# Designing a helical minibinder against a HipA N-terminal subdomain protein

The site on this HipA N-terminal subdomain 1 domain-containing protein posed a problem of mixed chemistry. Hydrophobic side chains lay scattered over loops and short helical segments, among charged residues and exposed backbone groups. A binder had to cover the nonpolar surface while leaving the polar groups access to either water or a hydrogen-bonding partner.

Target sequence: MSRKGKVFNQGVLAGLLEESEEGYIFQYDSDYLARSGSRPICLTMPKQKEPYVSEHLFPFFHGLLAEGVTKDLQCRDLKIDENDHFGRLLKTANFDIIGSVTVEEGLSL

Starting minibinder, 76 residues: QSARERRREIRRQAGLIIREYKENARELLRRARGKSPEERRRILSLLRRRWRRELRVFLEQQGAPPEEIRRFVRLI

Structure prediction before any mutation:
């Protein structure tokens, strides 16, 4: 069973992030790649057609998660297992105070 | 020779990344002009931590030695 997140940059769909038993896949959206002025979502994942594949959540997305007291409050208030990093991403990364990349749950059913 | 050239290129790119961080920090502080000084410090700390992580991962992907990675990351 896999979970999916839509990844937006400045409100524009930039790609899809998927978690499965085998790891993580990030695929840039084809329309996003076709935009000559669109920027990559981060330094470590330049624009490319091929998906990025990793056994672990990509460092950039892990870095969108709150830490310390904010993490504790979020996980308590939303009843999220703090060790479920992908679940936290889907529930809490729909706003980014310091950057422009957000993640929204793709399919909740 | 080509290893030496790769090392120079990696260091040049790290410098450009650090410069870009500084530009982003200035822009972020401009956007946060209406926030309290405490909140502005918090926001800047978050940006710095994110950019340090990105720079570290980039340099690791390029095969930079650990002490060189620490040196560049400290400049953020």
């Amino acid at each position: 069973m896999s979970r999916k997140g839509k990844v937006f940059n400045q409100g524009v769909l930039a790609g899809l992030l998927e978690e499965s038993e085998e790891g993580y896949i990030f695929q840039y959206d084809s329309d996003y790649l076709a935009r000559s002025g669109s920027r990559p979502i981060c330094l470590t994942m330049p624009k490319q057609k091929e998906p990025y594949v990793s056994e672990h959540l990509f460092p950039f997305f892990h870095g969108l998660l709150a830490e310390g007291v904010t993490k504790d409050l979020q996980c308590r208030d939303l009843k999220i297992d703090e060790n479920d990093h992908f679940g936290r991403l889907l529930k809490t990364a729909n706003f980014d105070i310091i950057g422009s990349v957000t993640v929204e749950e793709g399919l909740s059913l | 020779q080509s290893a030496r050239e790769r090392r120079r290129e990696i260091r040049r790119q790290a410098g450009l990344i650090i410069r870009e961080y500084k530009e982003n920090a200035r822009e972020l502080l401009r956007r946060a002009r209406g926030k309290s000084p405490e909140e502005r410090r918090r926001i800047l700390s978050l940006l710095r931590r994110r950019w340090r992580r990105e720079l570290r991962v980039f340099l690791e992907q390029q095969g930079a030695p650990p002490e060189e990675i620490r040196r560049f990351v400290r400049l953020i």

Two binder helices faced the site. On helix 1, I17 and L28 touched target L43 and I98, respectively. On helix 2, I43, L46 and L47 covered the target's I97–I98 loop, while R49, R50 and R53 formed salt bridges with target E67 or D96. Further along, binder W51, E54 and V57 met the surface around target L43, T44, P59 and F60.

All structures and binding outcomes described here were computed, with none measured experimentally. Each variant was made from the best design so far, called the reference, and compared with it. Mutations always refer to the binder.

## 1. I43M, R53Q, E54D and F58Y

Combining I43M, R53Q, E54D and F58Y on helix 2 gave a poorer predicted binder. In the reference, I43 had touched target I97, R53 had paired with target E67, and E54 had hydrogen-bonded to the backbone of target L43. Binder F58 had only grazed target T44. The variant could not be placed confidently on the target, so the lost salt bridge was just one possible cause.

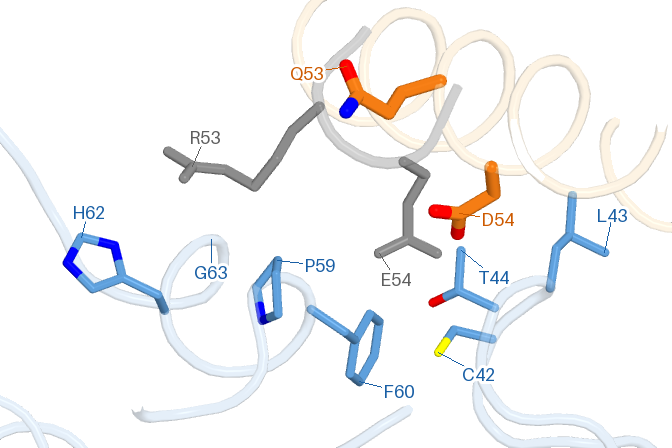
E54D and R53Q near target L43, F60 and G63, with old side chains in gray, new ones in orange and target residues in blue. Dashes in these pictures mark polar contacts in a single prediction; only those that persist from model to model count as bonds in the text.

## 2. I17W, L46W, R50Y and Q61T

The set I17W, L46W, R50Y and Q61T was computed to be unfavorable, and no reliable pose emerged. Aromatic rings replaced the side chains that had met target L43 (binder I17) and target I98 (binder L46 and R50), whereas Q61 had been peripheral. Crowding may have contributed, as may the removal of R50's salt bridge to target D96.

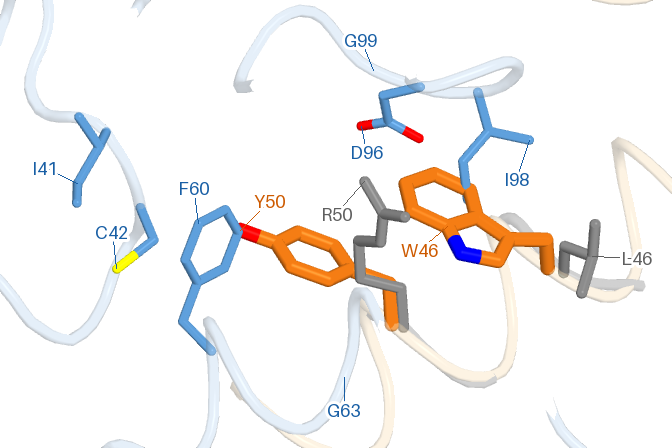
R50Y and L46W, overlaid on the reference pose, near target G63, D96 and I98.

## 3. L46W

On its own, L46W was predicted to be harmful. The leucine had rested against target I98, and with tryptophan the model found no convincing binding arrangement. Both residues are hydrophobic, which suggested a problem of size or shape.

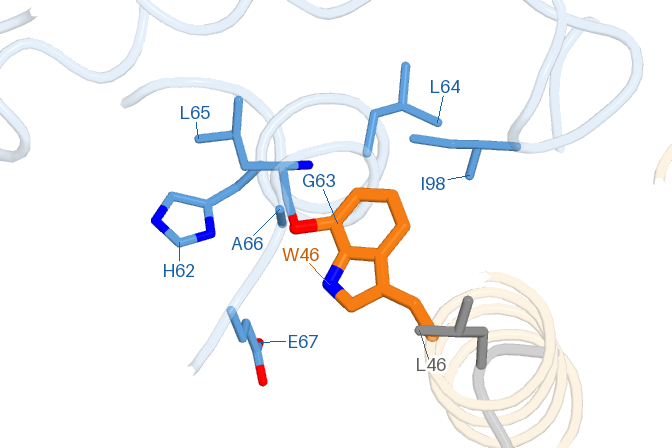
L46W beside target L64, E67 and I98.

## 4. E54Q

With E54Q, the modelled interface improved greatly, and this variant became the reference. Binder E54, on helix 2, had touched target F60 and hydrogen-bonded to the backbone of target L43. The glutamine instead lay against target P59 and F60, and the whole binder shifted.

On helix 1, L16 gained contact with target L43 and T44, and I17 moved from target L43 to T44. Binder E20 lost its salt bridge to target R39, and L28 left target I98. Glutamine is nearly the same size as glutamate but neutral, so the likely benefit was no longer having to strip water from a charge beside a nonpolar patch.

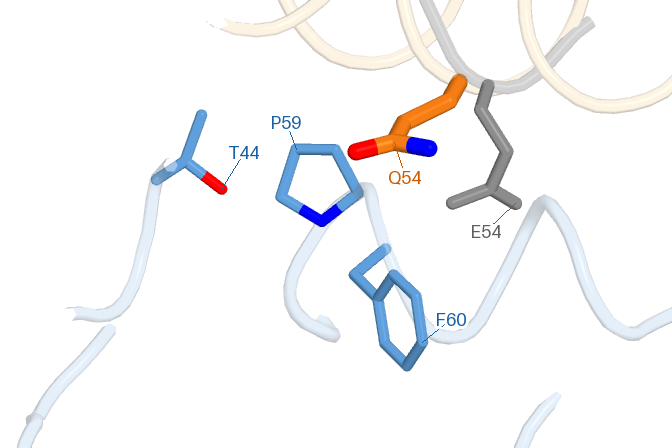
E54Q near target T44, P59 and F60, with the earlier binder superimposed on the variant's pose.

## 5. F58M

F58M was predicted to be harmless but offered no gain, so it was not kept. Methionine covered target P59 as phenylalanine had, although binder L46 lost contact with target I98. An aromatic ring seemed unnecessary at this helix 2 position.

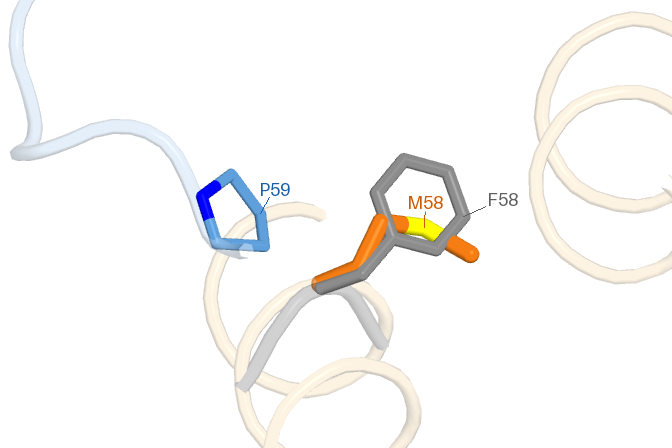
F58M beside target P59.

## 6. E20I, R50A, F58Y and Q61S

Together, E20I, R50A, F58Y and Q61S made a far poorer predicted binder, with no dependable pose. In the reference, E20, R50 and Q61 had hydrogen-bonded to the target backbone at L43, G63 and L57, respectively, and F58 had covered target P59. R50 had also reached target D96 and I98. The side chains of isoleucine and alanine cannot hydrogen-bond, and serine is short, so several anchors probably disappeared at once.

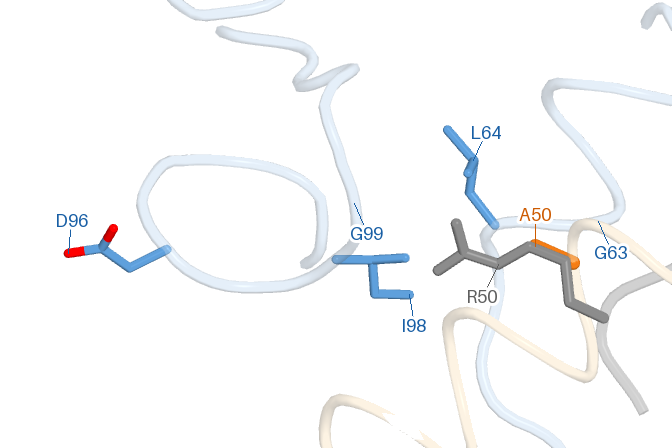
R50A near target G63, L64, D96 and I98.

## 7. Q13K, E20D, R42F and I43L

The variant carrying Q13K, E20D, R42F and I43L was more likely to bind, by the model, and all four mutations passed into the reference. The new binder L43 reached target I97 and I98, where isoleucine had no longer made steady contact. The shorter D20 preserved the packing against target C42 and L43 and the hydrogen bond to the latter's backbone.

Binder K13 only brushed target T44, and F42 had no consistent partner. Elsewhere, binder W51 gained target F60, while L16 loosened from target L43 and T44. Better coverage of the target's I97–I98 loop was a plausible explanation, but no mutation was tested alone.

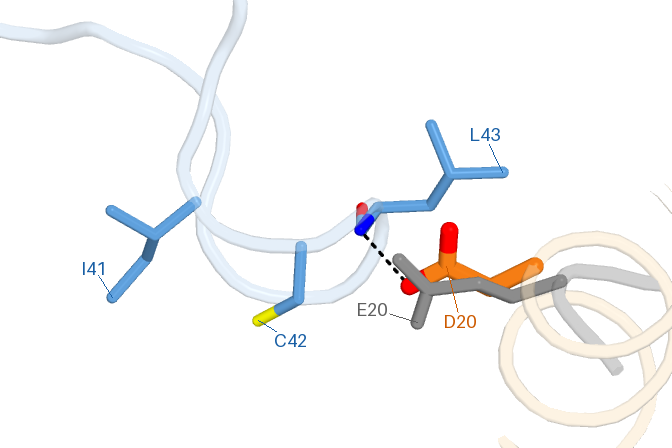
E20D beside target I41, C42 and L43.

## 8. K13L, D20E, R49E and Q54E

Under K13L, D20E, R49E and Q54E, the modelled interface deteriorated sharply, leaving the binder's position uncertain. Q54E returned a charge to the position facing target P59 and F60, which variant 4 made the leading suspect. R49E also put an acid where arginine had skimmed target E67, possibly adding repulsion. Binder K13 had been marginal, and glutamate at position 20 had been accommodated before.

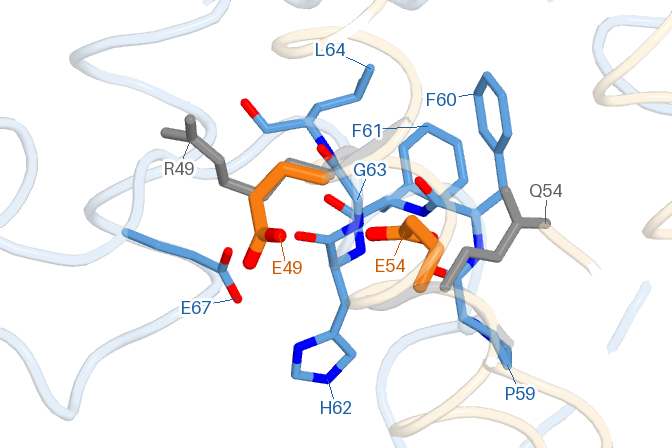
Q54E and R49E, overlaid on the reference pose, near target P59, F60 and E67.

## 9. G15Y

G15Y was computed to be neutral and was not carried forward. Neither residue made steady contact with the target, so the added ring on helix 1 apparently lay outside the interface.

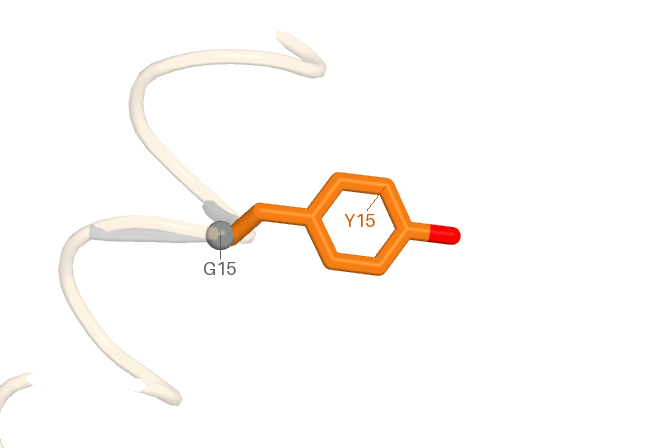
G15Y, with no target residue close enough to be drawn.

## 10. R26P, E38A, Q54M and V57Y

Predicted binding was about the same with R26P, E38A, Q54M and V57Y, and the reference stood. Binder positions 26 and 38 lay outside the interface. M54 retained contact with target P59 and F60 and added G63. Y57 kept valine's contacts with target P59 and H62, and also touched target L57 and hydrogen-bonded to its backbone.

Methionine's apparent acceptability fitted a preference for an uncharged residue at position 54. The contacts did not explain the lack of a gain, though a proline in helix 1 could have carried an offsetting cost.

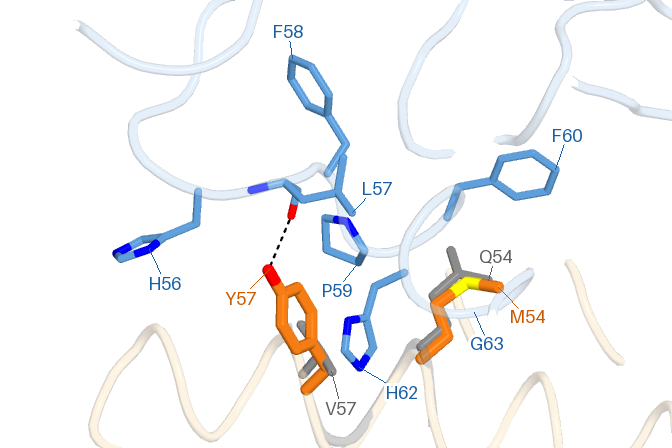
V57Y and Q54M near target L57, P59, F60, H62 and G63.

## 11. D20Y

The single mutation D20Y was computed to be strongly unfavorable. Tyrosine still touched target L43 but lost the hydrogen bond to its backbone and the contact with target C42. Binder I17, R19 and W51 also parted from target T44, L43 and F60, respectively.

A new salt bridge from binder E27 to target R39 and a hydrogen bond from R53 to the backbone of target H62 did not compensate. The target's C42–T44 loop appeared to suit a compact polar partner that could approach its backbone.

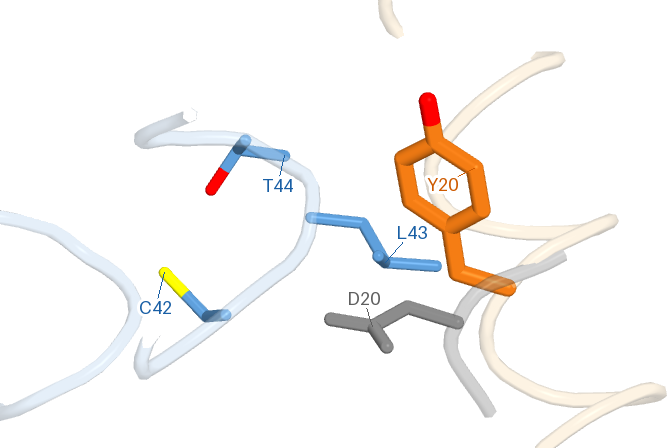
D20Y beside target C42, L43 and T44.

## 12. R49Y, R50H, V57S and Q61L

R49Y, R50H, V57S and Q61L left the design much less likely to bind, by the model. Binder H50 kept arginine's packing and its hydrogen bond to target G63, but not the salt bridge to target D96. L61 gave up the backbone hydrogen bond to target L57, and S57 offered less nonpolar surface to target P59 and H62.

Although binder Y49 gained a hydrogen bond to the backbone of target E67, binder R31 and L43 lost their hold on target I98, and R53 lost its bond to target A66. The damage may have been cumulative.

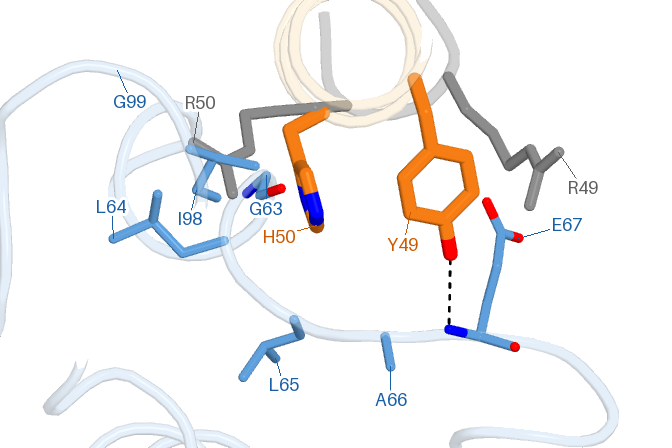
R50H and R49Y near target G63, L64, E67 and I98.

## 13. R26V

R26V made essentially no difference to predicted binding and was not retained. Neither side chain engaged the target from this helix 1 position, and a new contact between binder Q61 and target P59 brought no evident benefit.

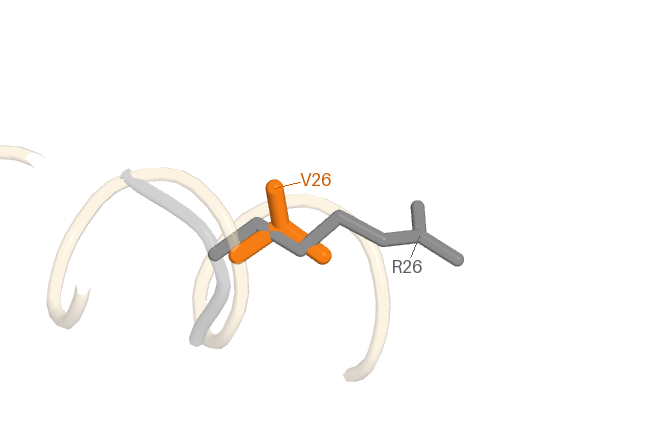
R26V, with no target residue near enough to show.

## 14. L16S, D20N, L43E and R53A

The combination of L16S, D20N, L43E and R53A was predicted to be very harmful, and it yielded no trustworthy pose. L43E put a charge where the binder had covered target I97 and I98. R53A removed the side chain that had paired with target E67 and bonded to the backbone of target A66. Either could have been costly, but their effects could not be separated from those of L16S and D20N beside the target's C42–T44 loop.

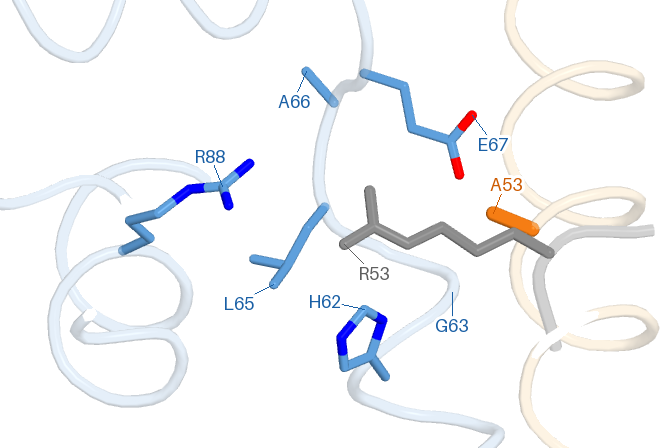
R53A near target A66, E67 and R88.

## 15. I17S, D20R, R31V and R49Y

Introducing I17S, D20R, R31V and R49Y produced a much poorer predicted binder that the model could not position reliably. In the reference, I17 had touched target T44, D20 and R31 had bonded to the target backbone at L43 and I98, and R49 had scarcely reached target E67. A long cation at position 20 may have fitted badly, as tyrosine seemed to, while the other helix 1 mutations probably weakened its remaining contacts.

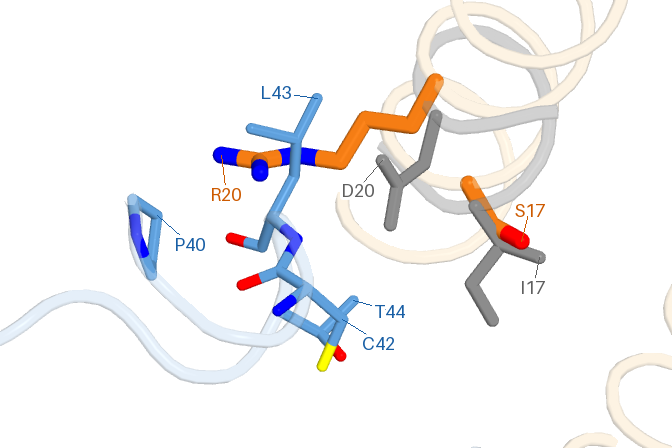
D20R and I17S, overlaid on the reference pose, near target C42, L43 and T44.

## 16. D20N, R31Y, R50S and Q54V

With D20N, R31Y, R50S and Q54V, the modelled interface deteriorated. Binder N20 reproduced aspartate's contacts, and V54 still met target P59 and F60. S50 kept the hydrogen bond to target G63 but no longer reached target L64, D96 or I98. Binder Y31 lost the bond to the backbone of target I98, and binder L43 also slipped off that residue. A weaker hold on the target's D96–I98 loop was the likeliest cause, despite gains elsewhere that included a salt bridge from binder E27 to target R39.

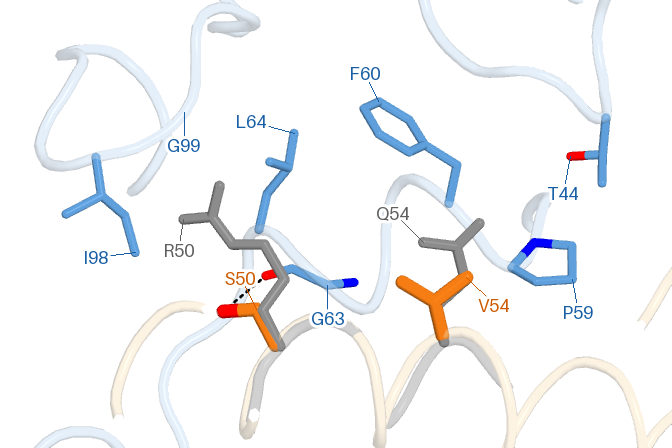
R50S and Q54V near target P59, F60, G63 and I98.

## 17. L16A, I17M, D20E and Q54W

L16A, I17M, D20E and Q54W were jointly computed to be unfavorable. Binder W54 spread over target C42, L43, T44, P59 and F60 and hydrogen-bonded to T44. M17 added contact with target L43, while A16 stayed marginal.

However, binder E20 lacked aspartate's backbone hydrogen bond and its contact with target C42, and binder R19, R31 and W51 lost their target partners. Glutamate had made that bond in an earlier reference, so the bulky tryptophan may have displaced its neighbors.

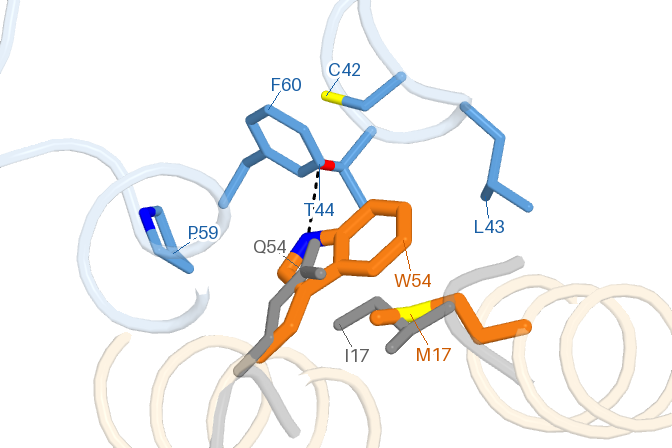
Q54W and I17M near target C42, L43, T44, P59 and F60.

## 18. R19K

R19K was predicted to be neither helpful nor harmful, so arginine stayed. Lysine leaned on target L43 just as arginine had, suggesting that this helix 1 contact did not depend on the guanidinium group.

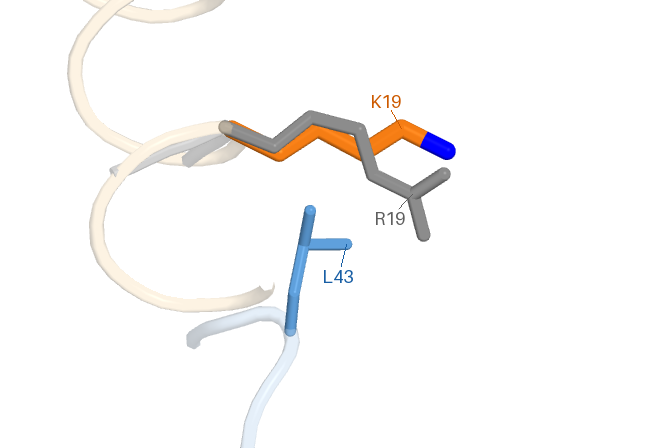
R19K beside target L43.

## What the predictions favored

The best design was variant 7, which carried Q13K, E20D, R42F and I43L on top of E54Q. It was a far better predicted binder than the start, with a confidently modelled interface.

Final sequence: QSARERRREIRRKAGLIIRDYKENARELLRRARGKSPEERRFLLSLLRRRWRRQLRVFLEQQGAPPEEIRRFVRLI

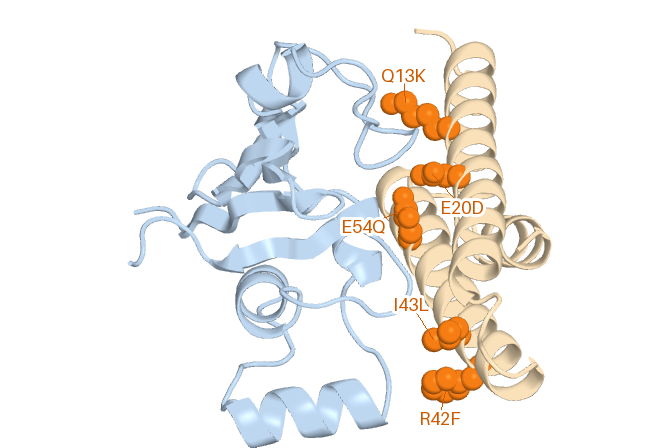
The final complex, with the target in pale blue, the binder in pale orange and side chains that differ from the start as orange spheres.

The predictions most clearly favored an uncharged residue at binder position 54, against target P59 and F60. Glutamine had the best support, and methionine appeared tolerable. Binder W51, V57 and F58 supplied the surrounding nonpolar cover. At the target's I97–I98 loop, the favored design used leucines at binder positions 28, 43, 46 and 47.

Polar side chains tied these patches to the target backbone. Binder position 20 favored a compact hydrogen-bonding residue such as aspartate beside target C42 and L43, while R31 and Q61 bonded to target I98 and L57. Binder R50 and R53 combined backbone hydrogen bonds with salt bridges to target D96 and E67. Every variant replacing R31, R50, R53 or Q61 fared worse, though always alongside other mutations. Binder positions 15 and 26 seemed permissive, and position 19 accepted lysine.

The predictions argued against an acid at binder position 54, tyrosine at 20 and tryptophan at 46, and less directly against a charge at 43 or tryptophan at 54. Overall, they favored moderately sized, uncharged side chains on the hydrophobic patches, with the neighboring backbone hydrogen bonds and arginine salt bridges left intact.